Client: What surface does my antibody Fv cover on its target, excinuclease ABC subunit C from the Parcubacteria group?

Target: MWWGGGIIEIFTYIIQSLNNETFYTGISNSPSKRVTEHNRGKLSYTAVRRPWKLVYKKRHNSYGEVRKHEKLLKKKNKKYKKYLAEKWAASSVG

Starting Fv: VH: EVQLQESGPGLAKPSQTLSLTCSVTGSSVTDDMWNWIRKFPGNKLEYMGYIDIFGDTHYNPSLKSQISITRDTSKNHYYLQLNSVTTEDTATYYCARSIPPEDIMDVWGTGTTVTVSS VL: DIVLTQSPASLPVSLGQRATISCRASKSLDMGSIKRLHWYQQKPGQPPKPLIYLASKLQSGVPARFSGSGSGTDFTLNIHPVEEEDAATYYCQHSFTYIYTFGGGTKLEIK

Predicted complex (target, then binder):
């Protein structure tokens, strides 16, 4: 779980397709770099819906927490993910 | 039917920590958003903050150094702690539930009045 | 912080008339087509009760004589016709950001 000797920085993230409003949820230590990888077509599911933008991220201090959070987010529908994205944008730039 | 009920001391002295409990029935505190609001003499409402389904908290910046909101999932309670109170913290305190994405506070407790005086 | 300014602070009205309450926000509350402004009614000795959510949508169980409108920074609660049980204080509240704020309240009084 822990890599030892330091603070773990890992994120749940949500990206939204600029093409059709589809959401994708994942885990990464660098959501911005991971979005670049999705836009390069590294994963076939996300490649067909390119381009993507980052619309939500949350930092976690353990792999157990991030996996729990990702699991909960994946159960949420499009309406909830749109809500998270909009509130994150409104509160982050504010 | 979801019901919320506040409980607390009624009286507190300046510089003390105020601790309030919201007892929740008919819903789990691990679902939805759980809010604290207070009403001052003179009928002004102040939103204090909330705890969400993930256990994350968001606090009114004016209270950030004083406020803590926590929950106990086994008792199905959530709590307000307000440190270093003054007479300005005299108010009726409410707990309330809100549900995303609408965010309206649709169920409220009956309120508990706290007076802070020497 | 988003400041909500309600007017008037006190509103005397006769039974059967229209009451109009204004709420002005210091920042637009439009989140796409969604308007994140809500209205509550509070009677003495009771907690606030939700009336209108998302500017114009009636909460379940609220009479149709209550209505809400507006967008951007300007919002209105209307009560028509005013009935005796409508004597209360009315508050607007936004949920545009994580931290909400309330308007200062409007006390509706029956003449």
């Amino acid at each position: 779980m822990w890599w030892g000797g330091g603070i773990i920085e890992i994120f749940t993230y949500i990206i939204q397709s600029l093409n059709n409003e589809t959401f994708y949820t994942g885990i990464s230590n660098s959501p911005s770099k991971r979005v670049t990888e999705h836009n390069r077509g590294k994963l076939s599911y996300t490649a067909v819906r390119r381009p993507w933008k980052l619309v939500y991220k949350k930092r976690h201090n353990s792999y157990g927490e991030v996996r729990k959070h990702e699991k909960l987010l994946k159960k949420k529908n499009k309406k909830y993910k749109k809500y998270l994205a909009e509130k994150w944008a409104a509160s982050s730039v504010g | 039917e979801v019901q919320l009920q506040e409980s607390g001391p009624g009286l507190a002295k300046p510089s003390q920590t105020l601790s309030l409990t919201c007892s929740v029935t008919g819903s789990s505190v691990t679902d939805d958003m759980w809010n604290w609001i207070r009403k001052f003499p003179g009928n002004k409402l102040e939103y204090m903050g909330y705890i969400d389904i993930f256990g994350d908290t968001h606090y009114n910046p004016s209270l950030k150094s004083q406020i803590s909101i926590t929950r106990d999932t086994s008792k199905n309670h959530y709590y307000l702690q307000l440190n270093s109170v003054t007479t300005e913290d005299t108010a009726t305190y409410y707990c309330a539930r809100s549900i995303p994405p609408e965010d309206i506070m649709d169920v409220w407790g009956t309120g508990t009045t706290v007076t802070v005086s020497s | 912080d988003i400041v909500l300014t309600q007017s008037p602070a006190s509103l005397p009205v006769s039974l059967g008339q229209r009451a109009t309450i204004s709420c002005r926000a210091s920042k637009s509350l439009d989140m796409g087509s969604i308007k994140r402004l809500h209205w509550y009614q509070q009677k003495p000795g009771q907690p606030p009760k939700p009336l209108i959510y998302l500017a114009s949508k009636l909460q379940s169980g609220v009479p149709a004589r209550f209505s809400g409108s507006g967008s951007g920074t300007d919002f209105t609660l209307n009560i028509h016709p005013v009935e005796e049980e409508d004597a209360a204080t009315y508050y607007c509240q936004h949920s545009f950001t994580y931290i909400y704020t309330f308007g200062g309240g409007t006390k509706l009084e029956i003449k």

Consultant: A mostly helical face, rich in lysines and aromatic residues, and a neighbouring stretch of strand. All structures and binding effects here are computed predictions, not measurements. Numbering runs sequentially along each chain. Binder residues are marked heavy or light, and the rest are the target's. Each mutant is built on and compared with the reference, the best design so far.

Client: Would light Y98->R outcompete the starting reference?

Consultant: No, plausibly it would lose badly. This CDR-L3 tyrosine rests against K87 and S91, with a backbone hydrogen bond to S91. Arginine trades the ring for a positive charge near a lysine, a possible repulsion, though the mutant has no reliable placement to confirm that.

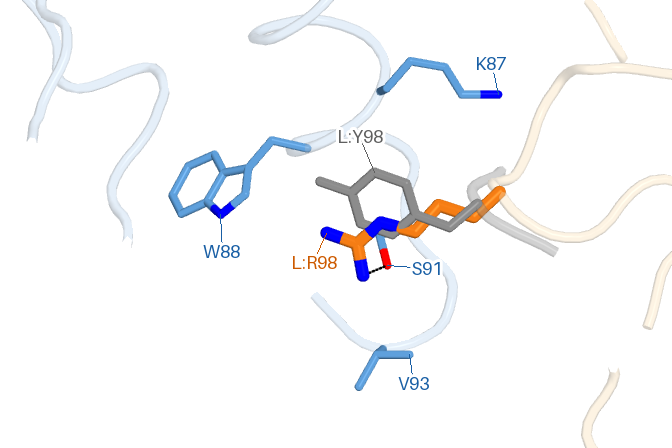
Light Y98->R, with the old side chain gray, the new one orange, and target K87, W88, S91 and V93 blue. Each close-up shows one of several predicted models, with close polar atoms joined by dashes; the text follows the consensus of the predictions, so the two can differ.

Client: Is light S95->N harmful or helpful?

Consultant: Very harmful, the prediction suggests. The CDR-L3 serine only grazes K87, and the mutant settles into no trustworthy binding mode. Asparagine may crowd the loop, but the contacts don't explain the loss.

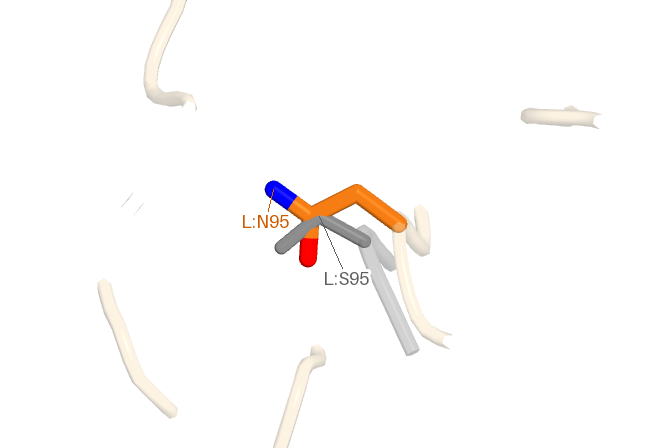
Light S95->N, with no target residue near enough to draw.

Client: Is heavy D103->K better, worse or the same as the reference?

Consultant: Far worse, as modelled. This CDR-H3 aspartate lies against Y83, hydrogen-bonds to it and forms a salt bridge with K87. The mutant's placement is uncertain, but reversing the charge presumably turns that attraction into repulsion.

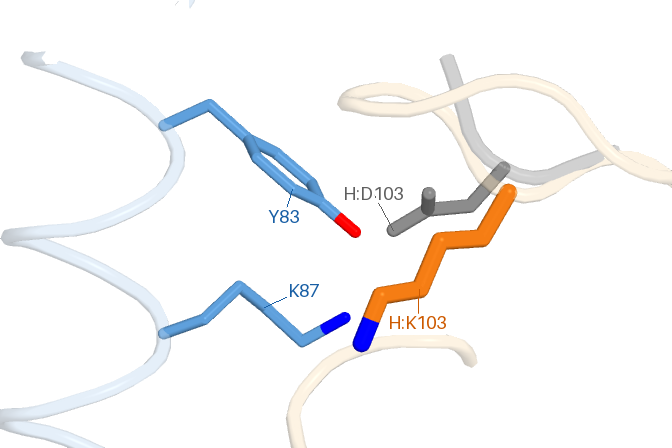
Heavy D103->K laid onto the reference's pose, with target Y83 and K87.

Client: Should I expect heavy I53->Y/D56->F to boost binding?

Consultant: Yes, a large boost is predicted. In CDR-H2, isoleucine hardly reaches K76 and Y80, whereas tyrosine lies against L72 and K76. Phenylalanine gives up the aspartate's salt bridge to K58 but still touches that lysine and adds H60 and H69. Broader aromatic packing seems to outweigh the lost charge pair, though neither swap can be credited alone. Both enter the reference.

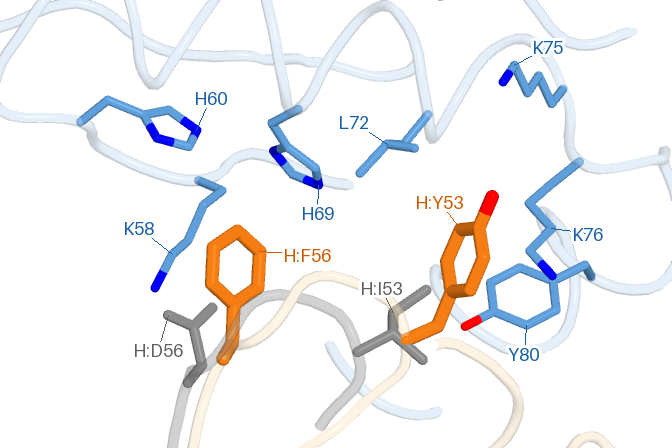
Heavy I53->Y/D56->F among target K58, H60, H69, L72 and K76.

Client: Would heavy Y53->F/D103->E outcompete this new reference?

Consultant: No, plausibly it would lose. Phenylalanine still meets L72 and K76, and glutamate keeps the bonds to Y83 and K87, but heavy F54 slips away from L73 and Y80. The missing hydroxyl or the longer acid might shift the fit.

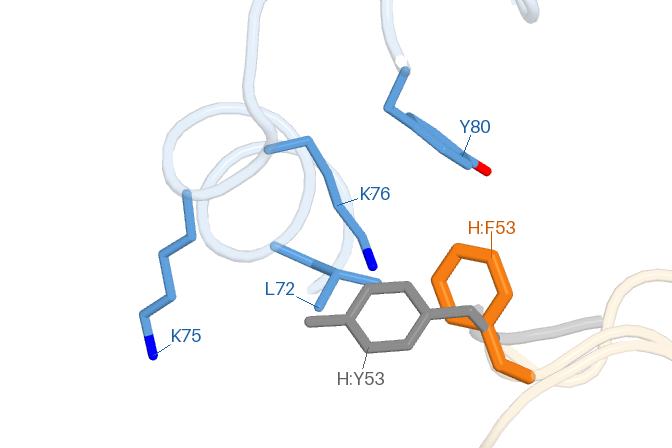
Heavy Y53->F beside target L72, K75, K76 and Y80.

Client: Is light M31->V harmful or helpful?

Consultant: Strongly harmful, by the prediction. The CDR-L1 methionine spans E86 and K87, while the shorter valine reaches only E86. Heavy F54 also exchanges L73 and Y80 for K68, and heavy Y53 touches and hydrogen-bonds to Y80. The cost may lie in this wider rearrangement.

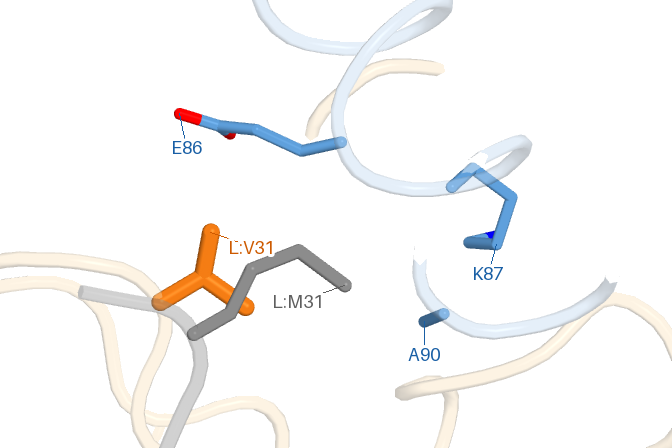
Light M31->V near target E86, K87 and A90.

Client: Is heavy P101->Q/light F96->L better, worse or the same?

Consultant: Worse, as computed. The CDR-H3 proline touches K79 and Y83, and glutamine keeps only Y83. In CDR-L3, leucine meets A90 as phenylalanine does. Heavy F54 again leaves L73 and Y80 for K68, with heavy Y53 picking up Y80. Losing proline's rigidity may matter, but the swaps can't be separated.

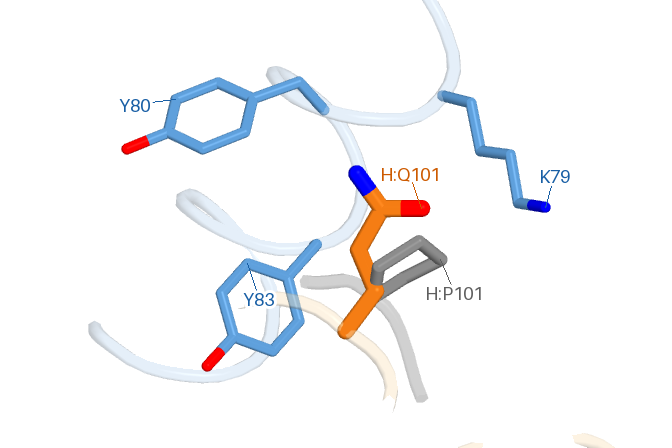
Heavy P101->Q with target K79, Y80 and Y83.

Client: Should I expect light M31->H to boost binding?

Consultant: No, expect a decline, though a milder one than with valine. Histidine preserves the contacts with E86 and K87, yet heavy Y53 and F54 rearrange as they do with valine. The local contacts don't explain that distant shift.

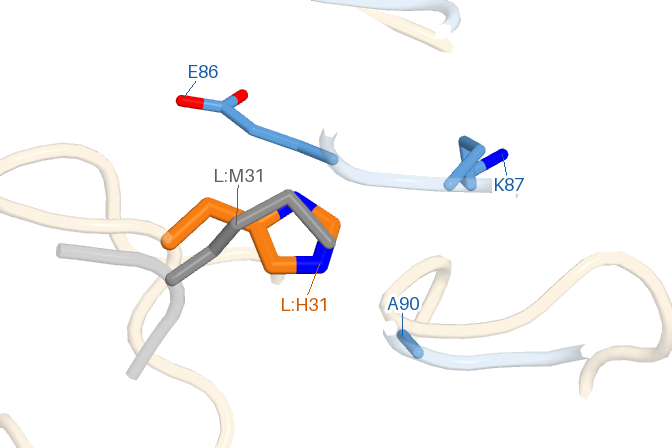
Light M31->H alongside target E86, K87 and A90.

Client: Would heavy F54->D/light M31->D outcompete the reference?

Consultant: No, plausibly it would lose by a wide margin, and no dependable complex emerges. Heavy F54, in CDR-H2, nestles among H69, L72, L73 and Y80, a largely hydrophobic patch where burying a charge should be costly. The other aspartate replaces methionine's packing against E86 and K87 and might repel E86. Either could be responsible.

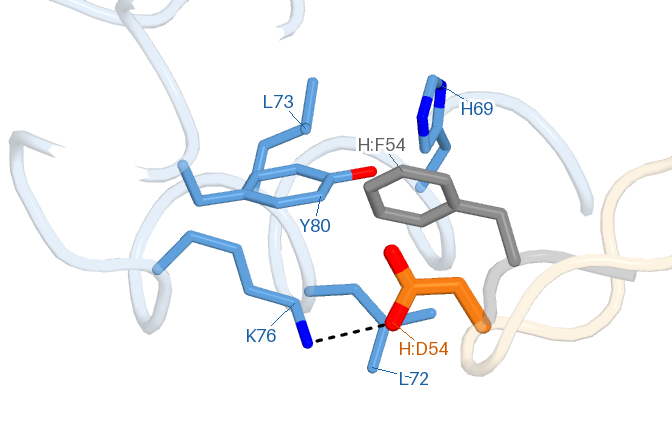
Heavy F54->D amid target H69, L72, L73, K76 and Y80.

Client: Is heavy M33->E harmful or helpful?

Consultant: Helpful, according to the prediction, so it joins the reference. Both side chains at this CDR-H1 position merely brush Y83, but light Y100 gains a hydrogen bond to K87. An acid may suit this lysine-rich face, although its own contacts don't account for the gain.

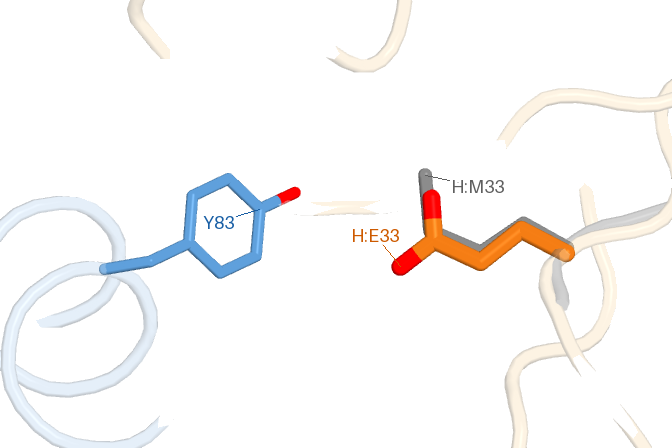
Heavy M33->E near target Y83.

Client: Is heavy F54->I better, worse or the same as the updated reference?

Consultant: Much worse, in the model. Phenylalanine here reaches H69, L72, L73, Y80 and L84. Isoleucine retains just H69, and light M31 loses K87 too. Hydrophobicity alone seems insufficient without the ring's breadth and reach.

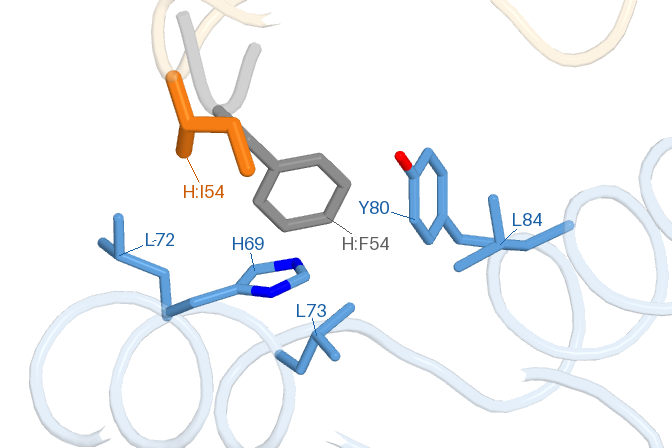
Heavy F54->I with target H69, L72, L73, Y80 and L84.

Client: Should I expect light F96->Y to boost binding?

Consultant: No, expect essentially no change. Either ring rests on A90, so the hydroxyl seems to add little, even though heavy E33 gains a hydrogen bond to Y83. The reference stays.

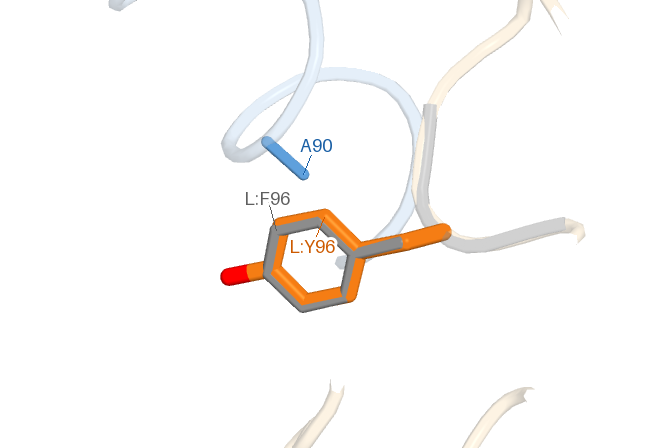
Light F96->Y next to target A90.

Client: Would light M31->V/F96->Y outcompete the reference?

Consultant: Plausibly not; they look evenly matched in the model, and neither swap is kept. Valine again holds E86 and loses K87, while tyrosine stays on A90. This time heavy F54 keeps its contacts, light R36 gains a salt bridge to E86, and heavy E33 hydrogen-bonds to Y83. Valine's penalty thus seems to depend on context, perhaps being cushioned by heavy E33, light Y96 or both.

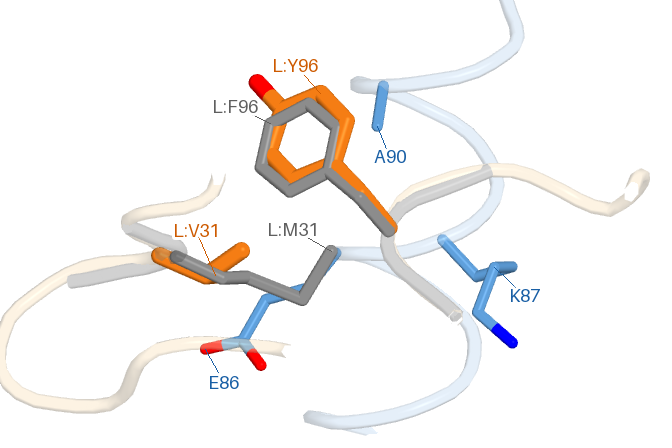
Light M31->V/F96->Y beside target E86, K87 and A90.

Client: Is heavy F56->E/light F96->M harmful or helpful?

Consultant: Severely harmful, as predicted. Glutamate keeps K58 but loses the ring's contacts with H60 and H69. Methionine only skims K87 and A90, where phenylalanine sits against A90. Packing thins at both sites, so each may contribute.

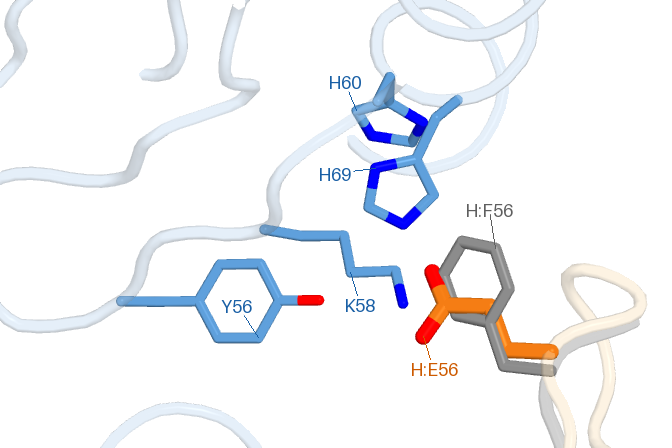
Heavy F56->E with target Y56, K58, H60 and H69.

Client: Is heavy F54->L/light Y98->L better, worse or the same?

Consultant: Far worse, by the calculation, with no convincing placement. One ring disappears from the patch around L72 and L73, the other from K87 and S91. Leucine probably can't cover the same surfaces, though the blame can't be divided.

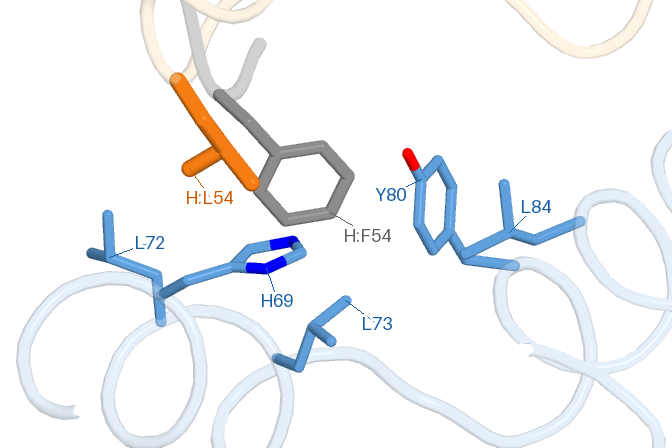
Heavy F54->L among target H69, L72, L73, Y80 and L84.

Client: Should I expect heavy E33->D/light R36->S to boost binding?

Consultant: No, expect a decline. Aspartate, like glutamate, scarcely meets Y83, while serine abandons the CDR-L1 arginine's packing against it. Light S95 gains a backbone hydrogen bond to K87 and light Y100 leans on that lysine, apparently without compensating. The lost Y83 contact is a reasonable suspect, but the shorter acid may matter too.

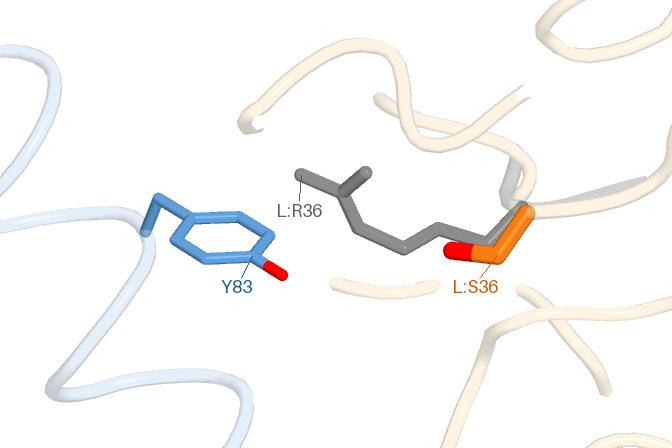
Light R36->S near target Y83.

Client: Which design comes out best overall?

Consultant: Heavy M33->E/I53->Y/D56->F, with the light chain unchanged. It is predicted to bind far better than the start, through a confidently modelled interface.

Final Fv: VH: EVQLQESGPGLAKPSQTLSLTCSVTGSSVTDDEWNWIRKFPGNKLEYMGYIDYFGFTHYNPSLKSQISITRDTSKNHYYLQLNSVTTEDTATYYCARSIPPEDIMDVWGTGTTVTVSS VL: DIVLTQSPASLPVSLGQRATISCRASKSLDMGSIKRLHWYQQKPGQPPKPLIYLASKLQSGVPARFSGSGSGTDFTLNIHPVEEEDAATYYCQHSFTYIYTFGGGTKLEIK

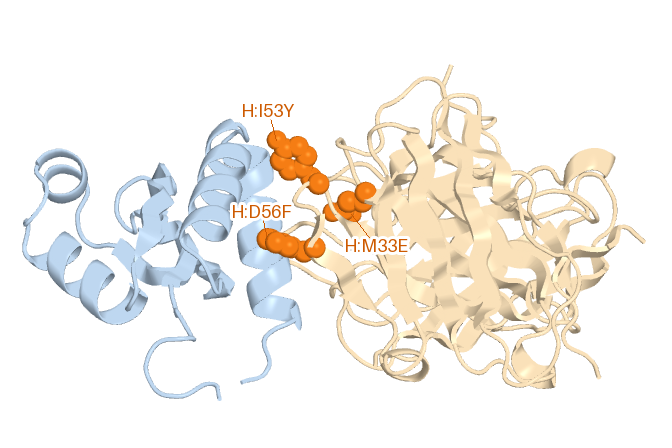
The final complex, target pale blue and binder pale orange, with heavy M33->E/I53->Y/D56->F as orange spheres.

Client: What does this target want from a binder?

Consultant: The predictions favor an aromatic CDR-H2: heavy Y53 against L72 and K76, heavy F54 in the leucine-lined patch, and heavy F56 across K58, H60 and H69. Around Y83 and K87 they favor the acids heavy D103 and E33, with packing from heavy P100 and P101 and light R36, and a hydrogen bond from light Y100. They also prefer a ring at light Y98, a small serine at light S95 and, depending on context, a flexible methionine at light M31. Light F96 accepts tyrosine equally well. They disfavor positive charges beside K87 and replacing the interface rings with aliphatic or acidic side chains, most clearly at heavy F54.